Substitutions in an antibody Fv designed against MAH_0816

The target is the putative lipoprotein MAH_0816 from Mycobacterium avium subsp. hominissuis.

Target sequence: CSSRSASAVSSTATVTVDGKDSTMHIVKCTQLEWYRMINIGSDFAGAKIVIDQRAHPVTAESVRIQNLNGFTGMYSRGGDGNADLRLSGDKFTITGTAHGYKADKPGDAATATFKIVTAC

Starting Fv, with VH and VL each numbered sequentially: VH: QVQLQQSGPRLVRPSQTLSLTCAISGDSLSSRSLLLSWIRQSPSRGLEWLGRTYTRRSWRNYYAVSVKSRITVNPDTSRNQFTLQLNSVTPEDTALYYCARGSSRLSWLLGMYYWGQGTLVTVSS VL: QSALTQPASVSGSPGQSITISCTGTSSDIEYSFDISWYQQHPDKAPKVLLYDVSIRPSGVSSRFSGSKSGNTASLTISGLQAEDQADYHCSSLLLFWRTVFGGGTKLTVL

Backbone model:
């Protein structure tokens, strides 16, 4: 997605957590220095992605998932989990694993797979 | 039972380096990814986060902008401890220093869950 | 400015509810990765009360609750008790993995 995207409200994203898809209709993209920040959905349910555009190759610095398929968690580069970023035209595809918790057992650690397909 | 035990000098002269050590018992630094943090507290500035390190595969350091030119946080997993080094101290660095570790299950989110006892460091000539 | 703004002091009577605010910029609050609250009794290290805006760790009373609206996070203590007299600190985990604290709020229970 280009930093010149005119409207975050018109964008869509698909976030898959442990195989369950959520389609989001609010995508906000901002830029801070060489980081591209993508906020998907809402404070109640969504995802926040930070992309390091100076890395070679361009990579996901972090992925935060909020309350999707009952999962809340995070991947951070160099920590537990993993993420792979692929670009196809203006589409970002980020896949990986994150560590966090499930809503039904918030005191217990959980791991989830994720796939995020979005464009700015 | 996870416990954090701090050690280091209580008096440091201006322009010297402040070095503090935080030893962890009851859990191993090498067994999982953990956030390891240093925080200080003074009456005039309250709590001030100084820096942290994180990860098992590649330790990444994050520092407060106000000190990033003078600070180093170093893990030492073989001794199950981590250190703070703050260079070129001034009397404004006088504070109660704490180390902290993240929770075992949610370290990235509960990053300052276990706290050391605190070390009051005075910077004075 | 990187510091979060909290009232310097608040007070309440036993049984009442009180709210402590924590205000910052959008990067401090809206786009943060975490909003947490800490309780600190005299001569003690801080203890986490809430993380992720509103989640209580095990052993923290349900009298403590949290919320966020716009660039303000709030801690609410219901059923105020004498042992709630302490300092309260908010913190934010920023997008660059840096943490900032509020100035702290001294709670007095009358």
């Amino acid at each position: 997605c280009s930093s010149r995207s005119a409207s975050a409200v018109s964008s869509t994203a698909t976030v898959t957590v442990d195989g369950k898809d959520s389609t989001m209709h609010i995508v906000k993209c901002t830029q801070l220095e060489w980081y591209r920040m993508i906020n998907i959905g809402s404070d109640f349910a969504g995802a926040k992605i930070v992309i390091d555009q100076r890395a070679h190759p361009v990579t996901a610095e972090s992925v935060r998932i909020q309350n999707l398929n009952g999962f809340t968690g995070m991947y951070s580069r160099g920590g537990d989990g993993n993420a792979d970023l692929r670009l196809s035209g203006d589409k970002f595809t980020i896949t990986g694993t994150a560590h966090g918790y499930k809503a039904d057992k918030p005191g217990d650690a959980a791991t989830a797979t994720f796939k995020i397909v979005t464009a700015c | 039972q996870v416990q954090l035990q701090q050690s280091g000098p209580r008096l440091v002269r201006p322009s010297q380096t402040l070095s503090l050590t935080c030893a962890i018992s009851g859990d191993s630094l090498s067994s999982r990814s953990l956030l390891l943090s240093w925080i200080r507290q003074s009456p005039s500035r309250g709590l001030e986060w100084l820096g942290r390190t994180y990860t098992r595969r590649s330790w990444r350091n994050y520092y407060a902008v106000s000190v990033k030119s003078r600070i180093t946080v170093n893990p030492d997993t073989s001794r199950n401890q981590f250190t703070l080094q703050l260079n070129s101290v001034t009397p404004e660095d006088t504070a109660l220093y704490y180390c902290a570790r993240g929770s075992s299950r949610l370290s990235w989110l509960l990053g300052m869950y276990y706290w050391g006892q605190g070390t009051l460091v005075t910077v004075s000539s | 400015q990187s510091a979060l703004t909290q009232p310097a002091s608040v007070s309440g009577s036993p049984g009442q509810s009180i709210t402590i605010s924590c205000t910052g910029t959008s990067s401090d609050i809206e786009y943060s990765f975490d909003i947490s609250w800490y309780q600190q009794h005299p001569d003690k290290a801080p203890k986490v009360l809430l993380y992720d805006v509103s989640i209580r760790p095990s052993g923290v009373s349900s009298r403590f609750s949290g919320s966020k609206s716009g660039n303000t996070a709030s801690l609410t203590i219901s059923g105020l008790q004498a042992e709630d007299q302490a300092d309260y600190h908010c913190s934010s985990l920023l997008l660059f993995w840096r943490t900032v604290f509020g100035g702290g709020t001294k709670l007095t229970v009358l």

Every structure here is a prediction, and every binding outcome is computed from those structures rather than measured.

What does VH Arg60Glu do to predicted binding? The arginine, in CDR-H2, forms a salt bridge with target Glu61 and rests against target Arg77 despite their shared positive charge. Decline. The variant cannot be placed on the target with confidence, so there are no new contacts to read. A glutamate might suit Arg77, but repulsion from Glu61 plausibly outweighs that. The starting design remains the incumbent, the best so far and the base for the next substitution.

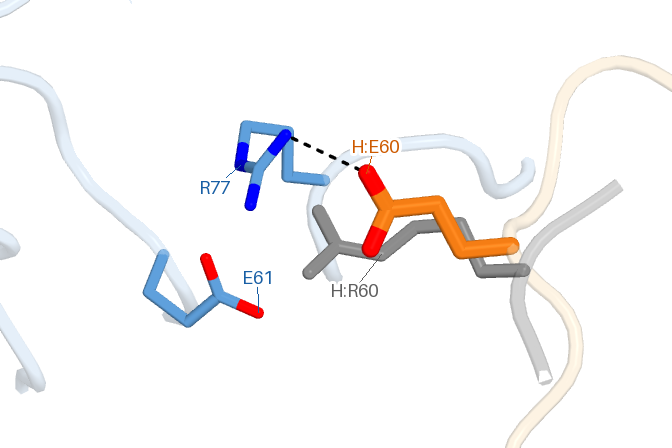
VH Arg60Glu with target Glu61 and Arg77, showing the old side chain in gray, the new one in orange and target residues in blue. Dashes in these pictures mark polar contacts in a single prediction; only those that persist from model to model count as bonds in the text.

How does VL Tyr51Leu affect recognition of the target? This framework tyrosine only grazes target Pro106. Predicted recognition looks essentially the same, and the incumbent stays. The leucine makes no lasting contact, while VH gains hydrogen bonds to target Asp80 and loses one to Gly107. The ring seems to contribute little in this design.

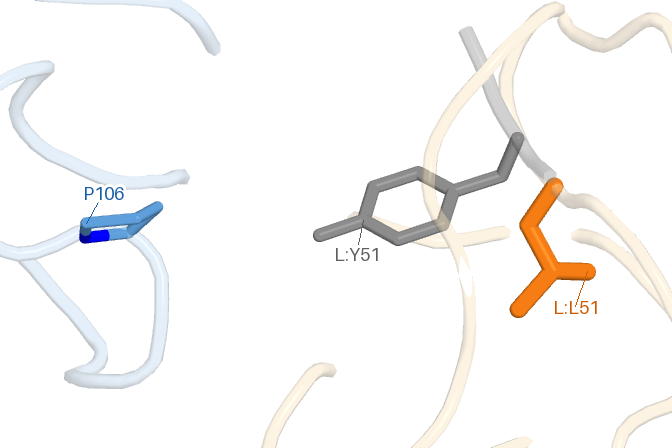
VL Tyr51Leu beside target Pro106.

Is binding up, down or flat after VH Ser58His? The serine sits in CDR-H2, just brushing target Gly78. Down, by the prediction, so the serine stays. No reliable binding arrangement emerges. One possibility is that an imidazole ring is too bulky for a spot so near the target's backbone.

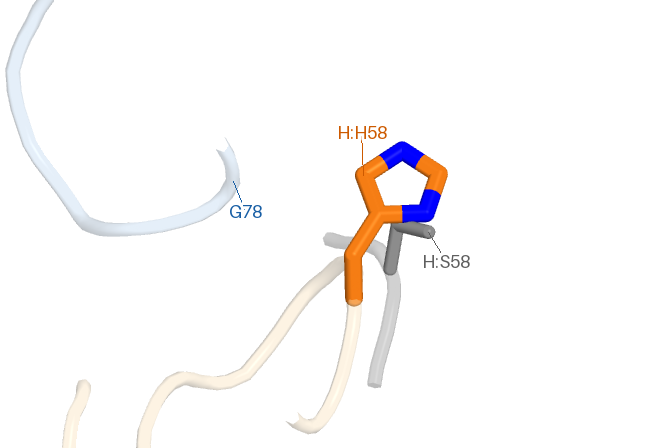
VH Ser58His beside target Gly78.

Does binding rise with VL Ile55Tyr? The CDR-L2 isoleucine makes glancing contact with target Tyr101. No, predicted binding stays flat, and the substitution is set aside. The tyrosine reaches target Gln66 as well as Tyr101 but only skims them, so its extra surface probably goes largely unused.

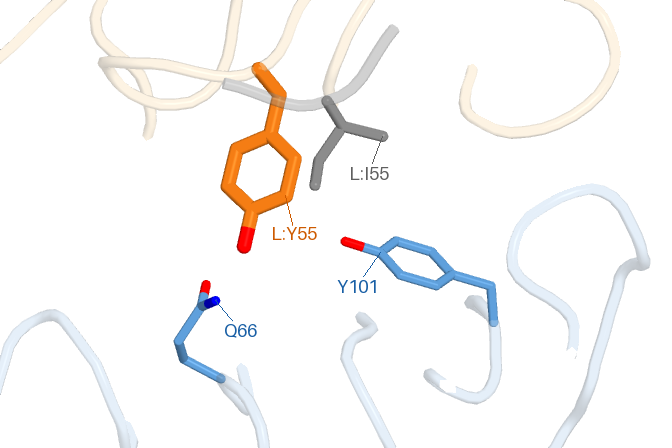
VL Ile55Tyr with target Gln66 and Tyr101.

What is the binding consequence of VH Arg60Lys? This keeps the charge of the arginine that pairs with target Glu61 and lies against Arg77. None is predicted, and the incumbent stands. The lysine rests on target Arg77 and Gly78 without forming the salt bridge. That suggests the bridge is dispensable, and that the glutamate's trouble comes from its negative charge.

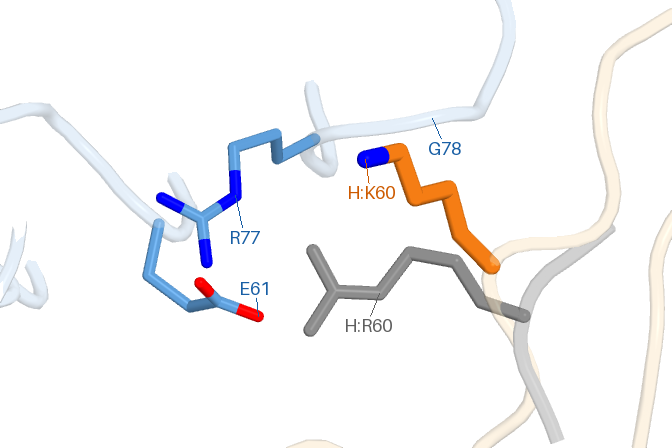
VH Arg60Lys with target Glu61, Arg77 and Gly78.

What happens to recognition with VL Phe33Leu? The CDR-L1 phenylalanine lies against target Lys48, Arg64 and Met74, and its backbone hydrogen-bonds to Arg64. Modelled recognition is about the same, so the phenylalanine stays. Leucine retains the backbone bond and the Met74 contact, while VH Arg56 picks up contacts elsewhere. A smaller hydrophobic side chain appears to be enough here.

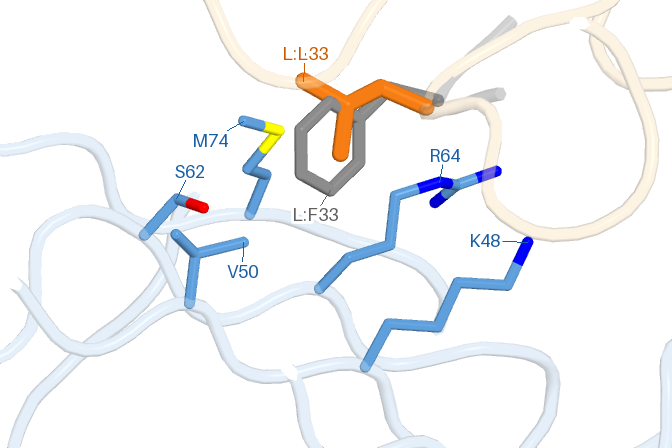
VL Phe33Leu with target Lys48, Val50, Ser62, Arg64 and Met74.

Up, down or flat: where does VL Glu30Ile leave binding? This CDR-L1 glutamate hydrogen-bonds to target Lys48 through its backbone. Flat, in the prediction, and the incumbent is unchanged. Isoleucine makes the same bond, which may explain the tolerance, since a main-chain interaction can survive a very different side chain.

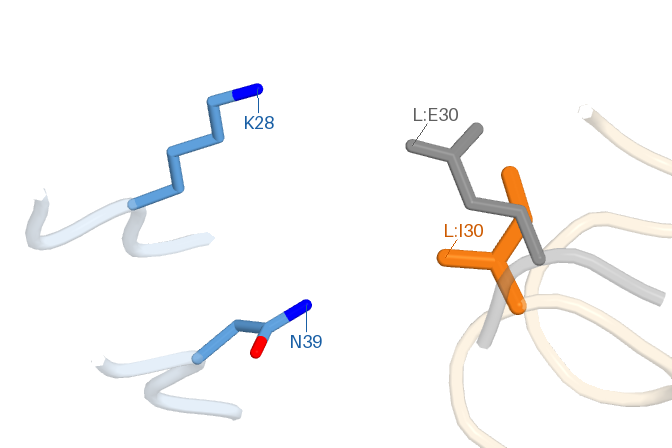
VL Glu30Ile with target Lys28 and Asn39.

Does VH Arg105Leu raise binding? The CDR-H3 arginine forms a salt bridge with target Asp108 and a hydrogen bond to the backbone of Gly107. No, predicted binding falls, and the arginine is kept. The model finds no convincing placement for the variant. Leucine offers neither a charge nor side-chain hydrogen bonds, so it is probably a poor partner for this polar, acidic stretch of loop.

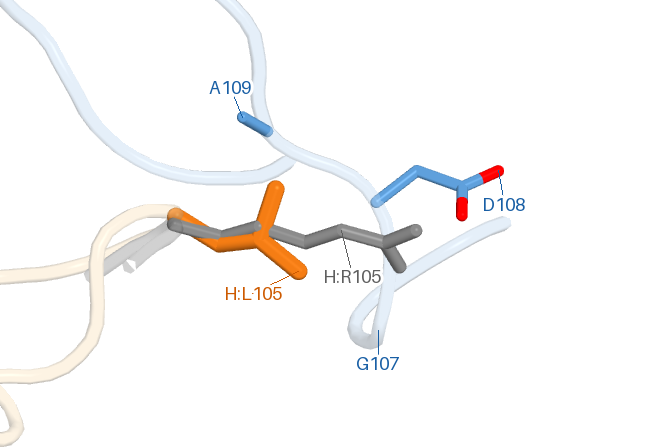
VH Arg105Leu with target Gly107, Asp108 and Ala109.

Which word describes the effect of VL Ser32Tyr on predicted binding? The serine, in CDR-L1, uses its backbone to hydrogen-bond with target Lys48. Improvement. This design becomes the incumbent. The tyrosine itself loses that bond and only brushes Lys48, so its own contacts do not explain the gain. Elsewhere, VH Tyr54 gains contact with target Gly78 and the Asp80 backbone, VH Leu106 trades target Tyr101 for Ala109, and VH Trp108 loses some packing. The benefit may come from this wider resettling.

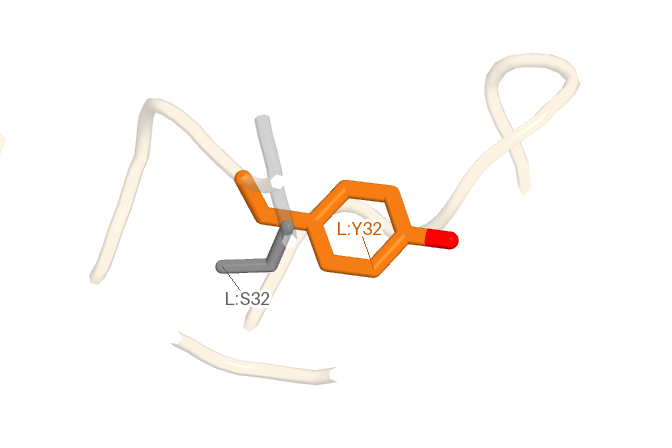
VL Ser32Tyr, with no target residue near enough to draw.

How well does the Fv recognise its target after VH Leu110Tyr? The leucine belongs to CDR-H3 and has no consistent target contact. Predicted recognition suffers, and the incumbent holds. The tyrosine finds no steady partner either, but the Fv shifts on the target, losing the salt bridges from VH Arg60 to target Glu61 and from VH Arg105 to target Asp108. The larger ring may disturb the way the loop sits.

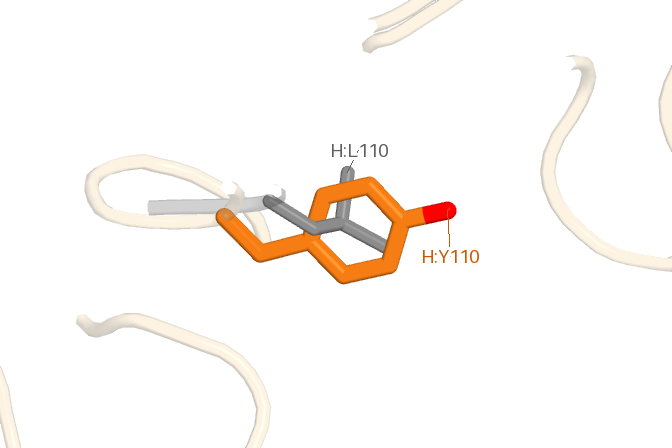
VH Leu110Tyr, with no target residue within drawing range.

Does VH Arg60Ile send binding up, send it down or leave it flat? In the incumbent, the arginine pairs with target Glu61 and hydrogen-bonds to the backbone of Arg77. Predicted binding is flat, so the arginine stays. Isoleucine settles against target Gly78 instead. With both lysine and isoleucine tolerated, this position seems to need no positive charge, although it fares badly with glutamate.

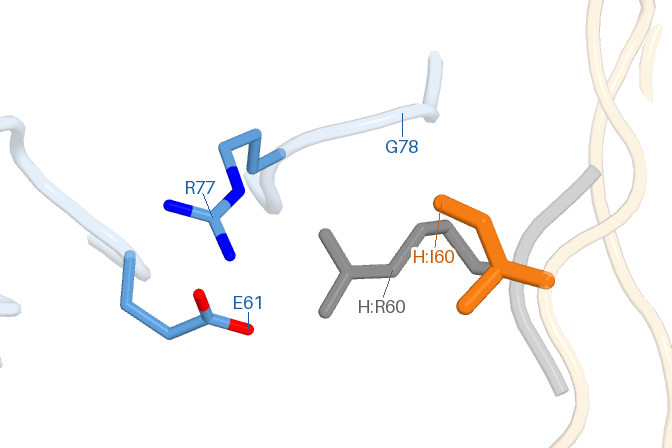
VH Arg60Ile with target Glu61, Arg77 and Gly78.

Is there a rise in binding with VL Trp97Leu? The CDR-L3 tryptophan covers target Ser62, Met74 and Ser76, and hydrogen-bonds to Ser76. Yes, predicted binding rises, and the incumbent now carries VL Ser32Tyr/Trp97Leu. Leucine keeps only the Met74 contact. VH Thr55 gains packing and a hydrogen bond at target Gly78, while other contacts go, including the salt bridge from VH Arg105 to target Asp108. A compact aliphatic group suits methionine and may let the Fv seat more easily, though the contacts alone do not settle the reason.

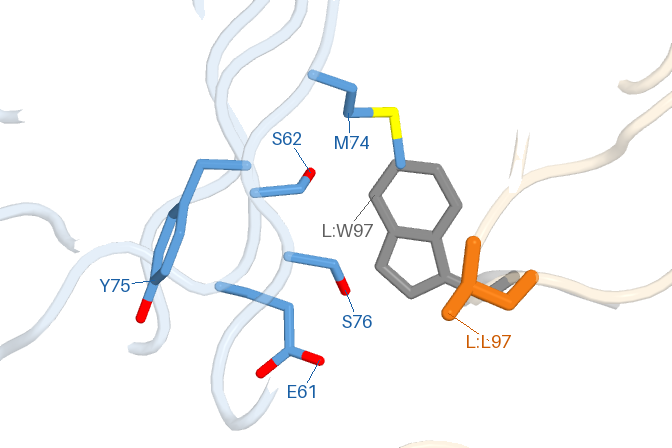
VL Trp97Leu with target Glu61, Ser62, Met74, Tyr75 and Ser76.

What follows for predicted binding from VL Asp28Tyr? This CDR-L1 aspartate has no stable contact with the target. Decline. The substitution is dropped. Tyrosine makes no stable contact either, yet the Fv moves, with VH Thr55 leaving target Gly78 as other CDR-H2 residues arrive, and VH Leu106 leaving target Gly100. The aspartate may help to shape CDR-L1 and so influence the angle of the whole Fv.

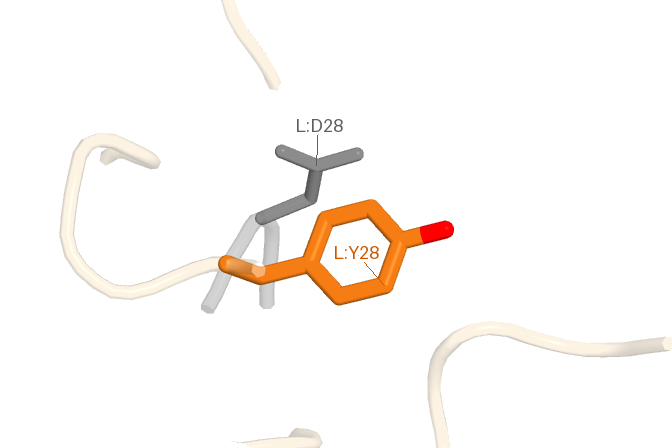
VL Asp28Tyr, with no target residue close enough to show.

What does VH Met112Phe mean for recognition? The methionine is in CDR-H3 and does not steadily touch the target. Computed recognition is essentially unchanged, and so is the incumbent. Phenylalanine also stays out of steady contact, and the gains and losses elsewhere appear to cancel. One hydrophobic side chain can apparently stand in for the other.

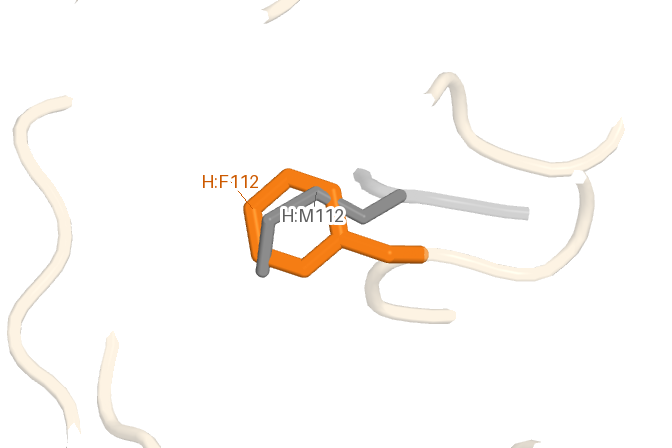
VH Met112Phe, with no target residue near enough to appear.

Up, down or flat for VH Arg56Gly? The arginine, in CDR-H2, makes only light contact with target Gly78. Up, according to the prediction, and the substitution joins VL Ser32Tyr/Trp97Leu in the incumbent. The glycine merely skims target Gly78 and Gly79, but its neighbour VH Arg57 now makes a backbone-to-backbone hydrogen bond with Gly78 and also bonds to the backbones of target Gly79 and Gly81. VH Thr55 gives up its hold on Gly78. Glycine's small size and flexibility probably let CDR-H2 fit this glycine-rich stretch, which offers mostly main chain to bind.

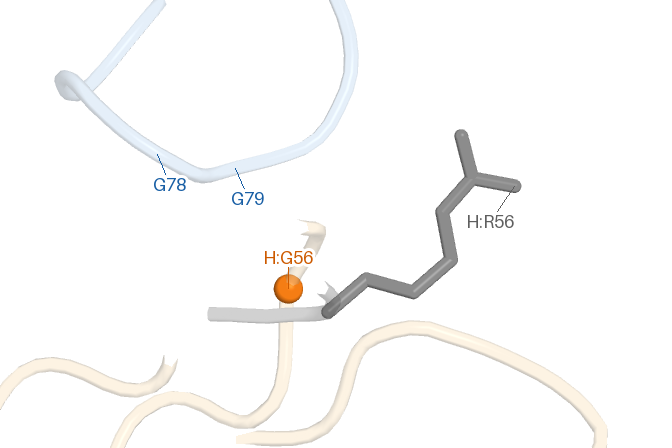
VH Arg56Gly with target Gly78 and Gly79.

Does binding increase after VH Tyr54Glu? The CDR-H2 tyrosine lies on target Gly79 and hydrogen-bonds to the backbone of Asp80. No, predicted binding falls sharply, and the tyrosine stays. Glutamate hardly reaches target Ser76 and Gly79. VH Arg57 loses its bonds to target Gly78 and Gly79, and VH Ser33 loses its bond to Asp80, although VH Arg32 gains a salt bridge there. The likely causes are the loss of a flat ring that fits over glycine and the arrival of a negative charge near Asp80.

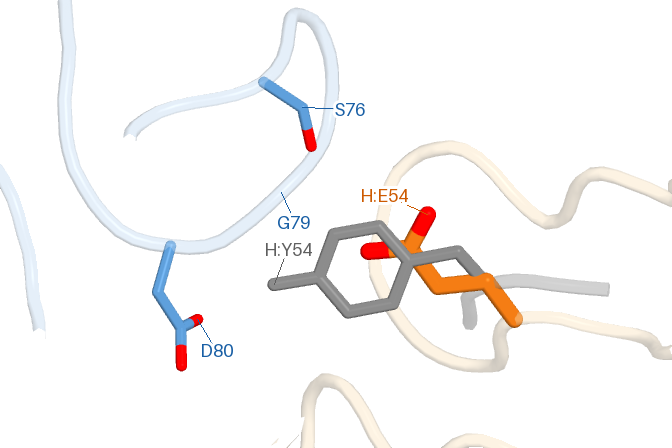
VH Tyr54Glu with target Ser76, Gly79 and Asp80.

The best design overall combines VH Arg56Gly with VL Ser32Tyr/Trp97Leu. It is predicted to bind far better than the starting Fv, and its interface is modelled with confidence.

Final sequence: VH: QVQLQQSGPRLVRPSQTLSLTCAISGDSLSSRSLLLSWIRQSPSRGLEWLGRTYTGRSWRNYYAVSVKSRITVNPDTSRNQFTLQLNSVTPEDTALYYCARGSSRLSWLLGMYYWGQGTLVTVSS VL: QSALTQPASVSGSPGQSITISCTGTSSDIEYYFDISWYQQHPDKAPKVLLYDVSIRPSGVSSRFSGSKSGNTASLTISGLQAEDQADYHCSSLLLFLRTVFGGGTKLTVL

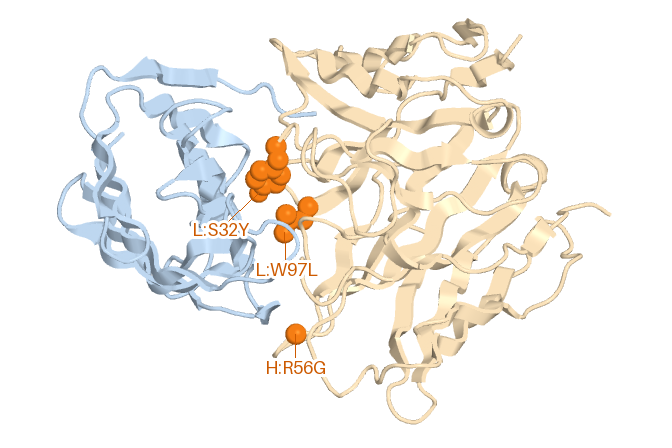
The whole final complex, with the target in pale blue, the Fv in pale orange and the side chains that differ from the start as orange spheres.

What, then, does this target want from a binder? Along target Gly78 to Gly81, the predictions favor a CDR-H2 that lies close to the backbone, with tyrosine at VH 54, glycine at VH 56, a small serine at VH 58 and hydrogen bonds from VH Arg57. At target Gly107 and Asp108 they favor arginine over leucine at VH 105, whose salt bridge is back in the final model. Nearby, VH Leu106 and Leu109 cover target Tyr101, though neither is tested by substitution.

Around target Met74, the final model places the hydrophobic VH Trp108, VL Leu93 and VL Leu97, and the predictions prefer leucine to tryptophan at the last of these. They also favor tyrosine at VL 32, which ends up against target Lys48, Arg64 and Met74, with a hydrogen bond to Ser62. VL Asp34 and Asp52, both untested, supply negative charge for target Arg64.

The predictions weigh against glutamate at VH 54 or VH 60, near the target's own Asp80 and Glu61, and against histidine at VH 58. They also disfavor tyrosine at VH 110 or VL 28, where it shifts the Fv without gaining a steady contact of its own.